Target: acylphosphatase from Methanolobus, MQDVNTNAEAHASATILVSGRVQGVYFRKFTVDNATELGLTGFAKNLPDGRVEVVAEGKRADIEKLLGLLGEGPSHAAVKDLDVNWSSYSGKFTDFRIHR
Starting binder, an 84-residue minibinder and the first baseline: SAEEYLAIFTEEEYRKFPRLIRLLRRVYRILRRRVKDPEDVRDFFEDAVQGARNLVRQGKSEEEIMEIVKLDLEEFLKIEEKAQ

Co-folded model of the target and the binder:
């Protein structure tokens, strides 16, 4: 009961696949800067298919704020879609960085 | 070095866009001088080069691409200086 209502404060994990004109527009840096400011851990990674993969862990409410920012993207990006898959918090990340 | 990143351009693109290539080399030198974290230099320059190539392949003019690169660099350096 309490756990459902603390979903905003509960720790979660999200894997987010960002589609559009999102590589070569500083999308990963935009993501790292915003996620770090929000206290999230995880990574942003360019995929060979042209998408950006974002894995973010932390408070669900903060991940949701990140989703809003990712949907806007940096000024030169054109975000077409965010494919969001929620999962359990793993706790395996210590910071938020660009992954190679 | 800048050449590692610039390798994504074809030989034809190198010949057609010599001023852009020179600008990108200068951008890398500026980043190396003014940005303390080498990871930040690498991450920014990788996107700058990939973005420039994407604009080349979209048919944008060399002048237009160079202006975008310059504006992106100015914005990035402004942010870096505020953070420090």
């Amino acid at each position: 009961m309490q756990d459902v209502n603390t979903n905003a404060e509960a720790h979660a994990s999200a894997t987010i696949l960002v589609s559009g004109r999102v590589q070569g527009v500083y999308f990963r840096k935009f993501t790292v800067d915003n996620a770090t400011e929000l206290g999230l851990t995880g990574f942003a990674k360019n995929l060979p298919d042209g998408r950006v993969e974002v894995v973010a862990e932390g408070k669900r409410a903060d991940i949701e704020k990140l989703l809003g920012l990712l949907g806007e993207g940096p000024s030169h990006a054109a975000v077409k879609d965010l494919d969001v898959n929620w999962s359990s918090y793993s706790g395996k990340f210590t910071d938020f960085r660009i992954h190679r | 070095s800048a050449e590692e990143y610039l390798a994504i351009f074809t030989e034809e693109e190198y010949r057609k866009f010599p001023r852009l290539i020179r600008l990108l080399r200068r951008v890398y030198r500026i980043l190396r001088r003014r940005v303390k974290d080498p990871e930040d230099v690498r991450d920014f320059f990788e996107d700058a080069v990939q973005g420039a190539r994407n604009l080349v392949r979209q048919g944008k003019s060399e002048e237009e691409i160079m202006e975008i690169v310059k504006l992106d660099l100015e914005e990035f350096l402004k942010i870096e200086e505020k953070a420090q």

All the structures and binding effects below come from computation; none of them has been measured.

Mutant 1: Asp43Ala

Consider Asp43Ala, which is predicted to worsen binding by a large margin. Asp43 is on the binder's helix 4, where it lies against the target's Ile98 and forms a salt bridge with the target's Arg100. The model finds no reliable placement for the variant, so there are no new contacts to read. Alanine has no charge to offer Arg100, which probably accounts for at least part of the loss. The baseline keeps Asp43.

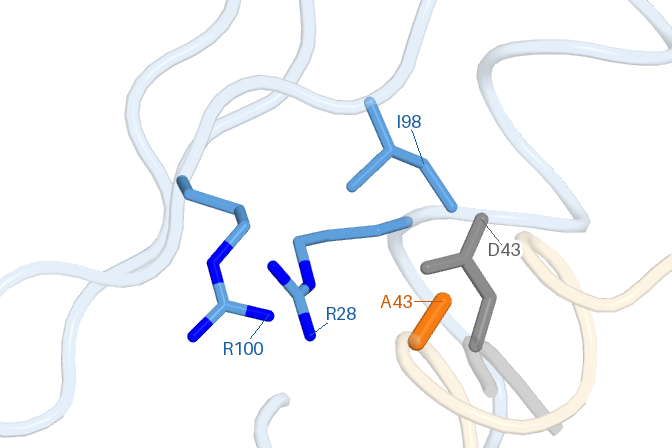
Close-up of Asp43Ala with the target's Arg28, Ile98 and Arg100; the old side chain is gray, the new one orange and the target's residues blue. Only one of the repeated predictions is pictured each time, with dashes for its possible hydrogen bonds; some don't hold up in repeat predictions, and the text doesn't count them.

Mutant 2: Asn54Tyr

If we introduce Asn54Tyr, what we should expect to see is much looser binding, according to the prediction. Asn54, also on helix 4, makes only slight contact with the target's Gln23. The variant has no dependable modelled pose. Since little contact is given up, my guess is that the problem is the bulk of tyrosine at a spot that holds a much smaller side chain. Asn54 stays.

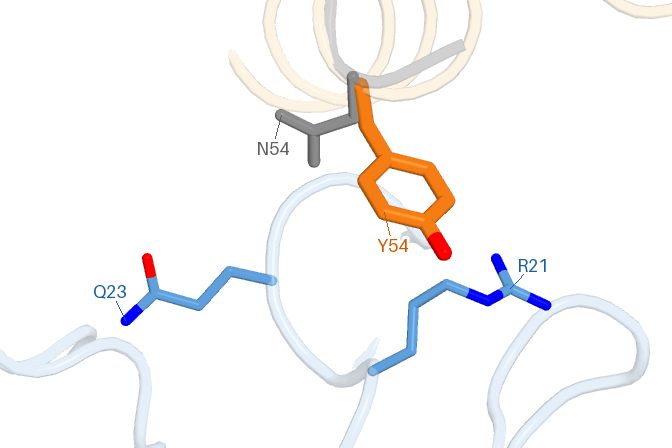
Close-up of Asn54Tyr, the variant laid onto the earlier design's pose, with the target's Arg21 and Gln23.

Mutant 3: Ala48Phe

The Ala48Phe variant's predicted affinity for the target decreases sharply. Ala48 is a small helix 4 residue that just grazes the target's Tyr26. You might hope a phenylalanine would add an aromatic contact there, but the model can't place the variant with any confidence. Size is again the likely culprit: phenylalanine is far larger than alanine. The baseline is unchanged.

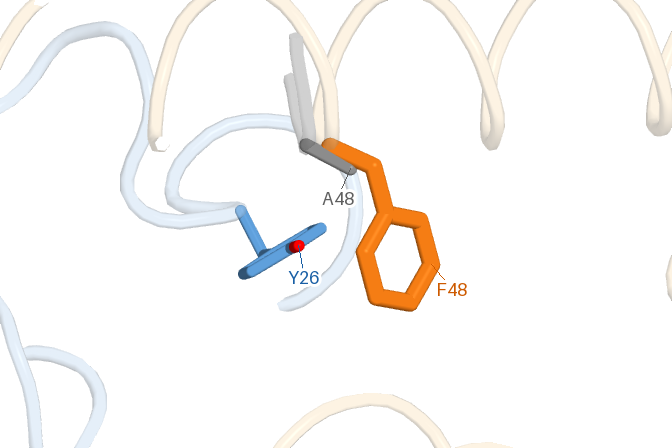
Close-up of Ala48Phe, the variant laid onto the earlier design's pose, with the target's Tyr26.

Mutant 4: Phe44Ile

The complex between the target and the Phe44Ile variant is predicted to bind less tightly than the baseline. Phe44 is on helix 4 and rests against the target's Tyr26. Isoleucine is still hydrophobic but has no aromatic ring, and that may be what Tyr26 misses. The variant's own pose is too uncertain to show what replaces the old contact. Phe44 is kept.

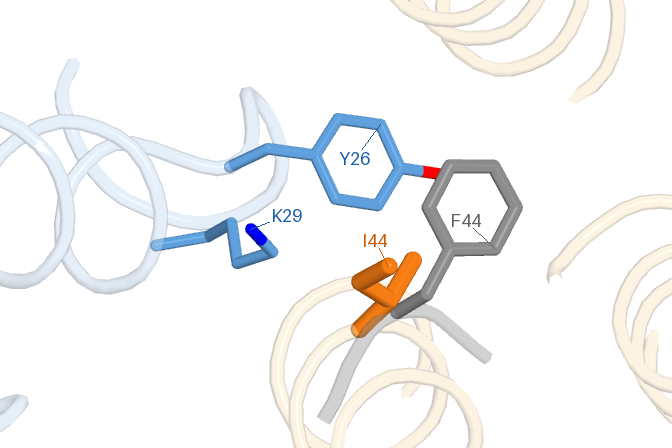
Close-up of Phe44Ile with the target's Tyr26 and Lys29.

Mutant 5: Glu46Gln

With Glu46Gln, predicted binding comes out much weaker than for the baseline. Glu46, on helix 4, forms salt bridges with two target residues, Arg28 and Arg100. Glutamine is nearly the same size and still polar, but it is neutral, so it can't form either salt bridge. That makes lost charge the natural inference, although the variant gets no trustworthy pose to confirm it. Glu46 stays.

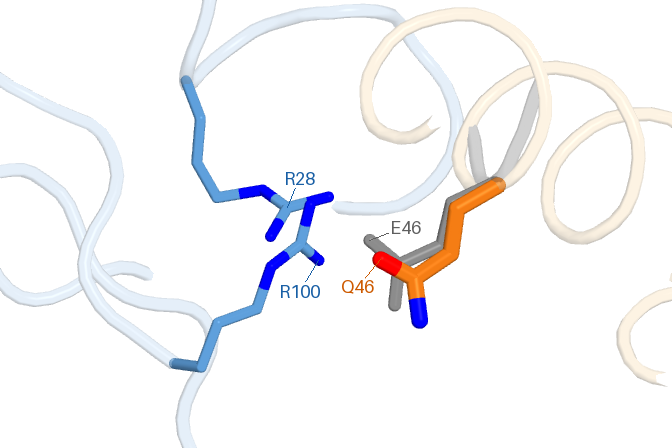
Close-up of Glu46Gln, the variant laid onto the earlier design's pose, with the target's Arg28 and Arg100.

Mutant 6: Phe44Tyr

Consider Phe44Tyr, which is predicted to worsen binding. This is the same helix 4 position that sits against the target's Tyr26. Tyrosine keeps the aromatic ring and adds a hydroxyl, so an aromatic ring alone doesn't seem to be enough here. The added polar group may fit poorly in a hydrophobic contact, but the model settles on no clear pose, so that stays a guess. The baseline keeps Phe44.

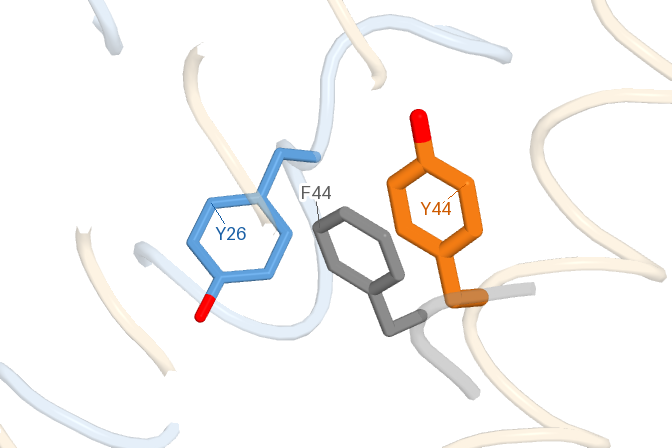
Close-up of Phe44Tyr with the target's Tyr26.

Mutant 7: Gln50Asn

If we introduce Gln50Asn, what the model leads us to expect is much looser binding. Gln50 is on helix 4, where it hydrogen-bonds to the target's Gln23 and rests against Gln23 and Gly24. Asparagine carries the same amide group on a shorter side chain, so it plausibly falls short of those contacts. No firm pose comes out for the variant. Gln50 stays.

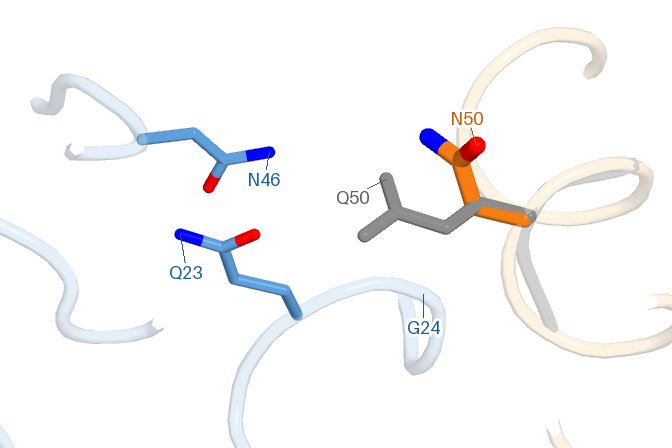
Close-up of Gln50Asn, the variant laid onto the earlier design's pose, with the target's Gln23, Gly24 and Asn46.

Mutant 8: Glu80Arg

The Glu80Arg variant's predicted affinity for the target decreases. Glu80 is on helix 5 and has no steady contact with the target, so the contacts don't explain this one, and the variant's pose is unclear too. What does change is the charge, from negative to positive. The target's site is rich in arginine and lysine, so an extra positive charge may be unwelcome. Glu80 is kept.

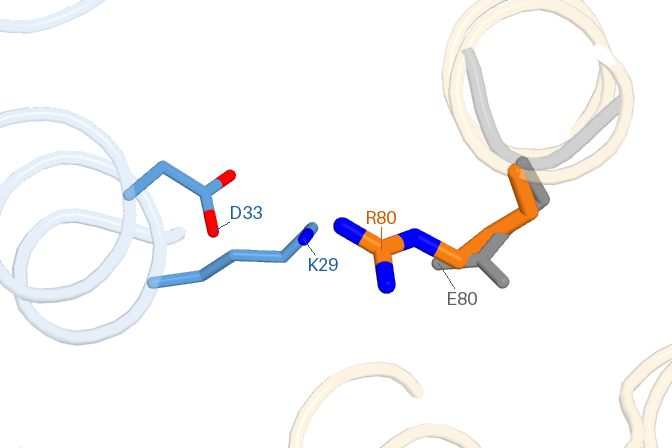
Close-up of Glu80Arg, the variant laid onto the earlier design's pose, with the target's Lys29 and Asp33.

Mutant 9: Asp72Leu

The complex between the target and the Asp72Leu variant is predicted to bind less tightly than the baseline. Asp72 is on helix 5, lying against the target's Tyr26 and hydrogen-bonding to its His76. Leucine's side chain can't hydrogen-bond at all, which suggests this spot prefers something polar. The model offers no solid pose for the variant. The baseline keeps Asp72.

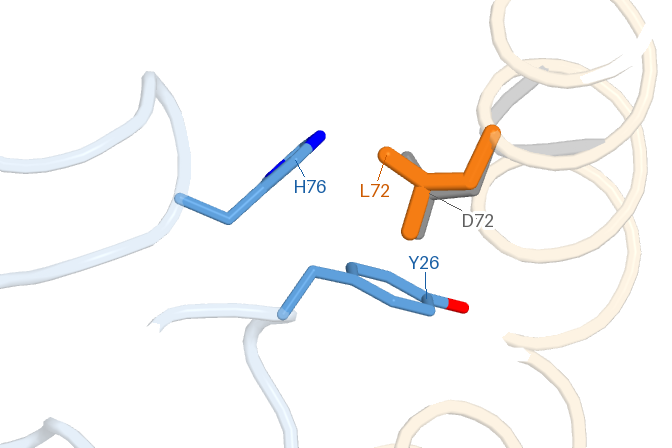
Close-up of Asp72Leu, the variant laid onto the earlier design's pose, with the target's Tyr26 and His76.

Mutant 10: Gln58Gly

With Gln58Gly, predicted binding comes out about equal to the baseline. Gln58, on helix 4, has only a marginal contact with the target's Arg21, and glycine has no steady contact with the target. Removing a side chain that was doing so little would be expected to cost little. The mutation isn't carried forward.

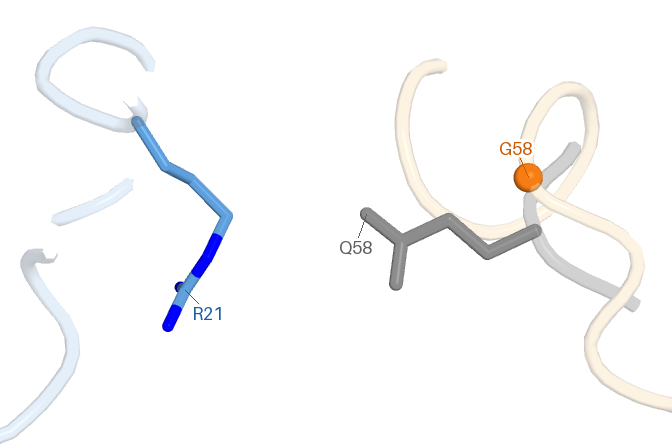
Close-up of Gln58Gly with the target's Arg21.

Mutant 11: Asp47Asn

Consider Asp47Asn, which is predicted to worsen binding by a large margin. Asp47 is one of the busiest residues on helix 4: it sits against the target's Gly24 and Tyr26, hydrogen-bonds to the backbone of Tyr26 and forms a salt bridge with Arg28. Asparagine is about the same size but neutral, so the salt bridge can't form, and that is the likeliest cause. The variant's pose isn't reliable enough to say more. Asp47 stays.

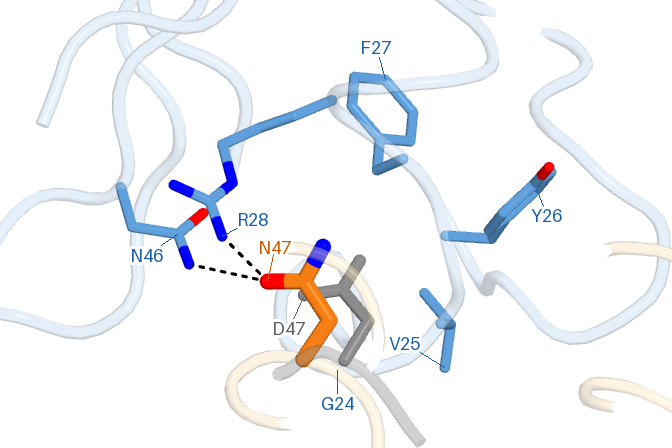
Close-up of Asp47Asn with the target's Gly24, Val25, Tyr26, Phe27, Arg28 and Asn46.

Mutant 12: Gln58Met

If we introduce Gln58Met, what the model predicts is looser binding. Met58 has no steady target contact, but the whole pose shifts. The binder's Asp47 gains hydrogen bonds to the target's Asn46 and to the backbone of Gly24 and Val25. In exchange, Asp47 and Asp72 both come away from Tyr26, and Gln50 loses its hydrogen bond to Gln23. The losses seem to outweigh the gains, though the contacts don't show why methionine triggers the shift. The baseline keeps Gln58.

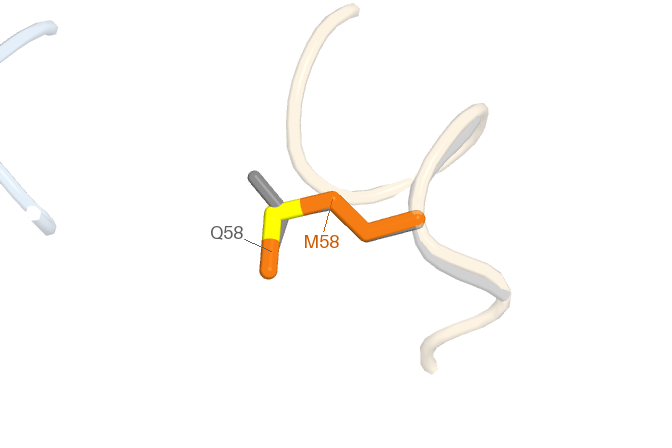
Close-up of Gln58Met, the old binder laid onto the new pose, with no target residue close enough to be drawn.

Mutant 13: Asp72Thr

The Asp72Thr variant's predicted affinity for the target increases by a large margin. On helix 5, Thr72 gives up the hydrogen bond to the target's His76 and rests against Val25 and Tyr26 instead. Elsewhere, the binder's Glu39 gains a salt bridge with Arg100, Asp43's backbone hydrogen-bonds to Arg28, and Asp47 pairs backbone to backbone with Gly24. On the other side, Asp47 loses its contact with Tyr26 and its salt bridge with Arg28, and Gln50 loses its hydrogen bond to Gln23. Threonine is polar but uncharged and has a methyl group, which may suit the Val25 and Tyr26 surface better than aspartate does. Asp72Thr is carried forward into the new baseline.

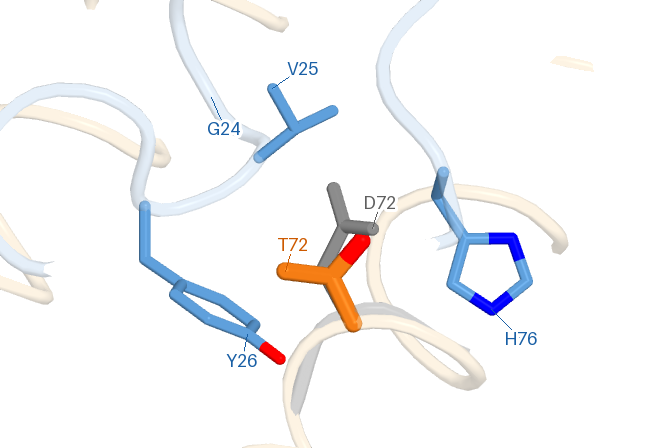
Close-up of Asp72Thr, the old binder laid onto the new pose, with the target's Gly24, Val25, Tyr26 and His76.

Mutant 14: Glu46Pro

The complex between the target and the Glu46Pro variant is predicted to bind far less tightly than the baseline. In the current baseline, helix 4's Glu46 forms a salt bridge with the target's Arg28. Proline has no charge, so that link is gone, and proline also tends to disrupt helices. Either could be responsible, and without a settled pose they can't be separated. Glu46 stays.

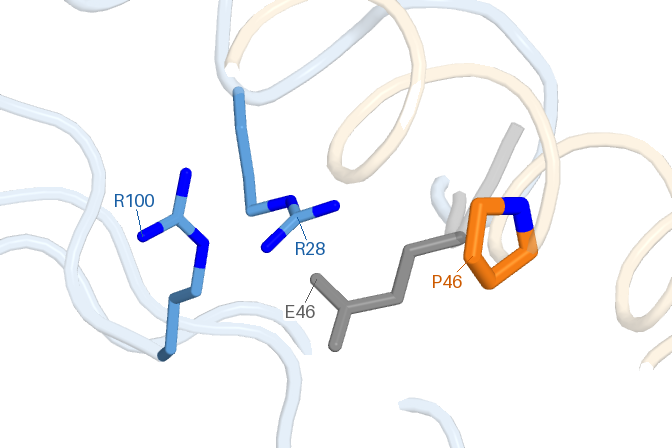
Close-up of Glu46Pro with the target's Arg28 and Arg100.

Mutant 15: Phe76His

With Phe76His, predicted binding comes out weaker than for the baseline. Phe76 is on helix 5 and has only a light contact with the target's Tyr26. His76 does more locally, lying against Tyr26 and hydrogen-bonding to it. But the binder's Thr72 and Ile79 both lose their contact with Tyr26, and Asp43's backbone loses its hydrogen bond to Arg28. The local gain probably doesn't cover those losses. Phe76 is kept.

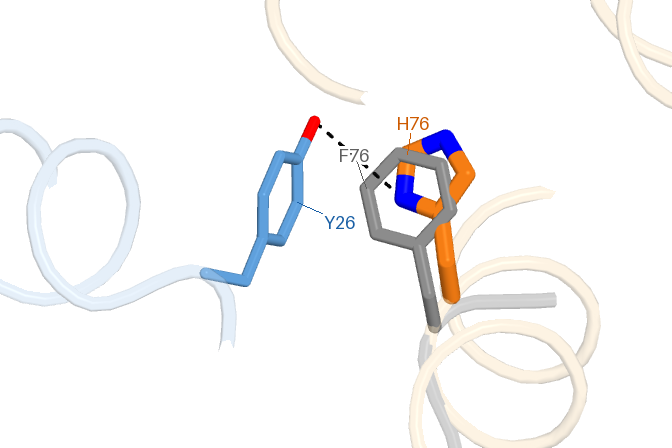
Close-up of Phe76His with the target's Tyr26.

Mutant 16: Phe76Gln

Consider Phe76Gln, which is predicted to improve binding. Gln76 rests against the target's Tyr26 more firmly than Phe76 did. Around it, the binder's Phe44 now also reaches Lys29, and Thr72 hydrogen-bonds to the backbone of Gly24 and touches His76. Ile79 loses its contact with Tyr26, as it did with histidine, but this time Thr72 keeps its place. A flexible, polar side chain seems to suit this spot, perhaps mainly because its neighbors hold on. Phe76Gln joins the baseline.

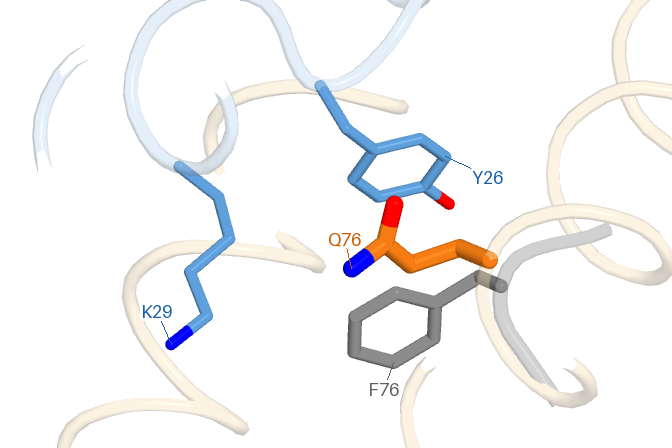
Close-up of Phe76Gln with the target's Tyr26 and Lys29.

Mutant 17: Arg53Tyr

If we introduce Arg53Tyr, what the model predicts is steady binding. Arg53, on helix 4, only brushes the target's Pro48, and Tyr53 makes no steady contact with the target. With so little at stake on either side, a flat result makes sense. The baseline keeps Arg53.

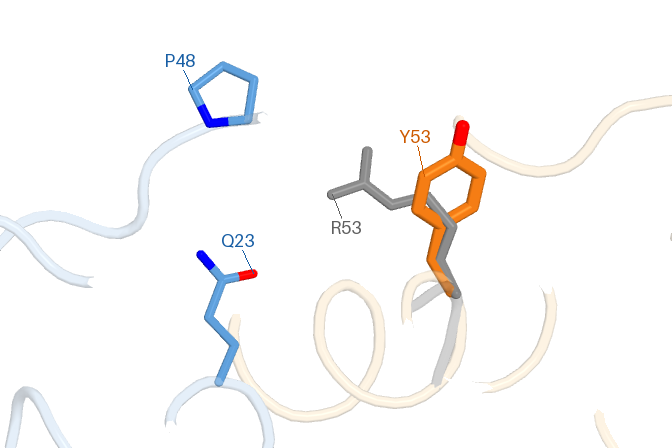
Close-up of Arg53Tyr with the target's Gln23 and Pro48.

Mutant 18: Phe44Thr

The Phe44Thr variant's predicted affinity for the target decreases sharply. In the baseline, Phe44 covers the target's Tyr26 and Lys29; Thr44 still touches Tyr26 but no longer Lys29. Other binder contacts go too: Glu46 with Arg100, Thr72 with the backbone of Gly24, and Glu75 with Ser75. Threonine is much smaller than phenylalanine, so it likely leaves too much uncovered. Phe44 stays.

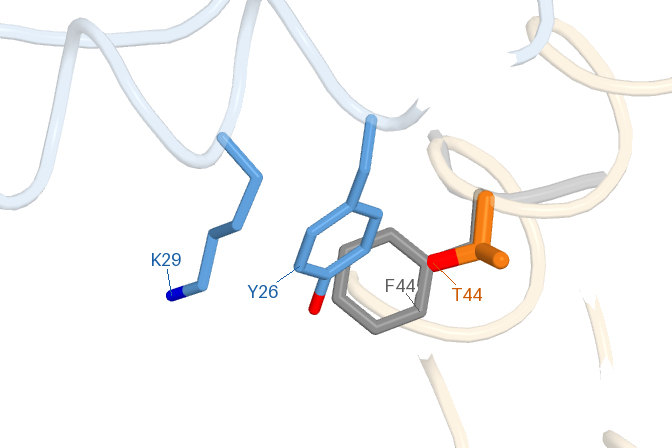
Close-up of Phe44Thr with the target's Tyr26 and Lys29.

Mutant 19: Ile68Phe

The complex between the target and the Ile68Phe variant is predicted to bind more tightly than the baseline. Ile68 is on helix 5, just within reach of the target's Arg21. The larger, aromatic Phe68 rests against both Arg21 and Val25, and that extra hydrophobic surface is the probable benefit. The binder's Glu46 loses its contact with Arg100, which doesn't appear to cost much. Ile68Phe is carried forward.

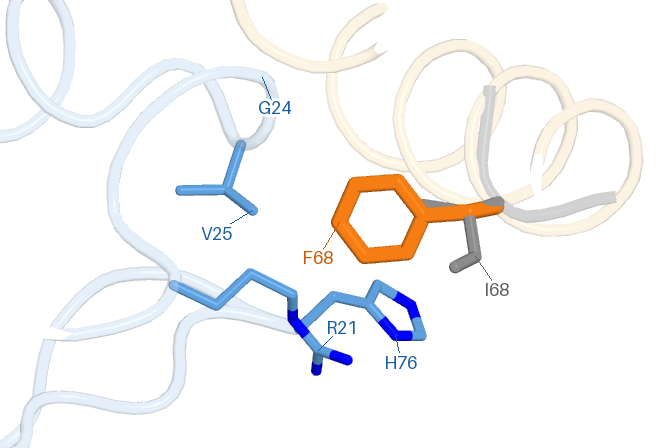
Close-up of Ile68Phe with the target's Arg21, Gly24, Val25 and His76.

Where this ends up

The best design overall carries Asp72Thr, Phe76Gln and Ile68Phe, and is predicted to bind far more tightly than the starting binder.

Final binder: SAEEYLAIFTEEEYRKFPRLIRLLRRVYRILRRRVKDPEDVRDFFEDAVQGARNLVRQGKSEEEIMEFVKLTLEEQLKIEEKAQ

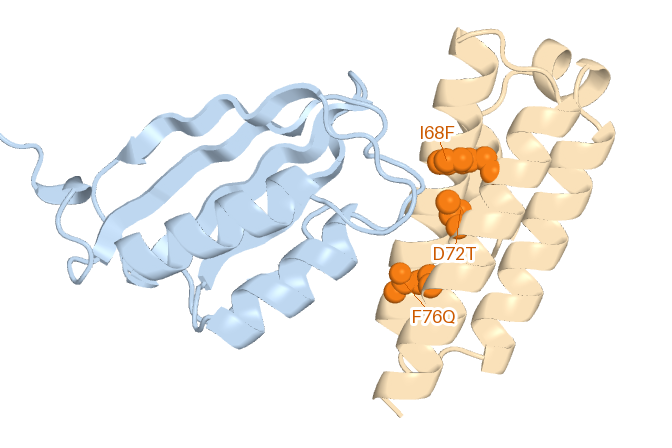
The whole final complex, with the target in pale blue, the binder in pale orange and the side chains that differ from the start as orange spheres.

What this target wants from a binder

The predictions favor a negatively charged helix 4 facing the target's arginines. Glu46 is the clearest case, since neither glutamine nor proline replaces it. Asp43 and Asp47 also look worth keeping, but each was tested with one substitution, on the starting design. In the final model their salt bridges are gone, and they hold on through other contacts, including hydrogen bonds.

Position 44 wants phenylalanine against Tyr26 and Lys29: isoleucine, tyrosine and threonine are all predicted to be worse. Position 50 favors glutamine over the shorter asparagine.

On helix 5, the predictions favor threonine at 72 over aspartate or leucine, glutamine at 76 over phenylalanine or histidine, and phenylalanine over isoleucine at 68, next to Arg21 and Val25.

What to avoid is large aromatics at 48 and 54, and probably a positive charge at 80, though no contact explains that one. Positions 53 and 58 matter less, but methionine at 58 is still predicted to hurt. And judge a mutation by its neighbors as well: Phe76His gains contacts of its own and still comes out behind.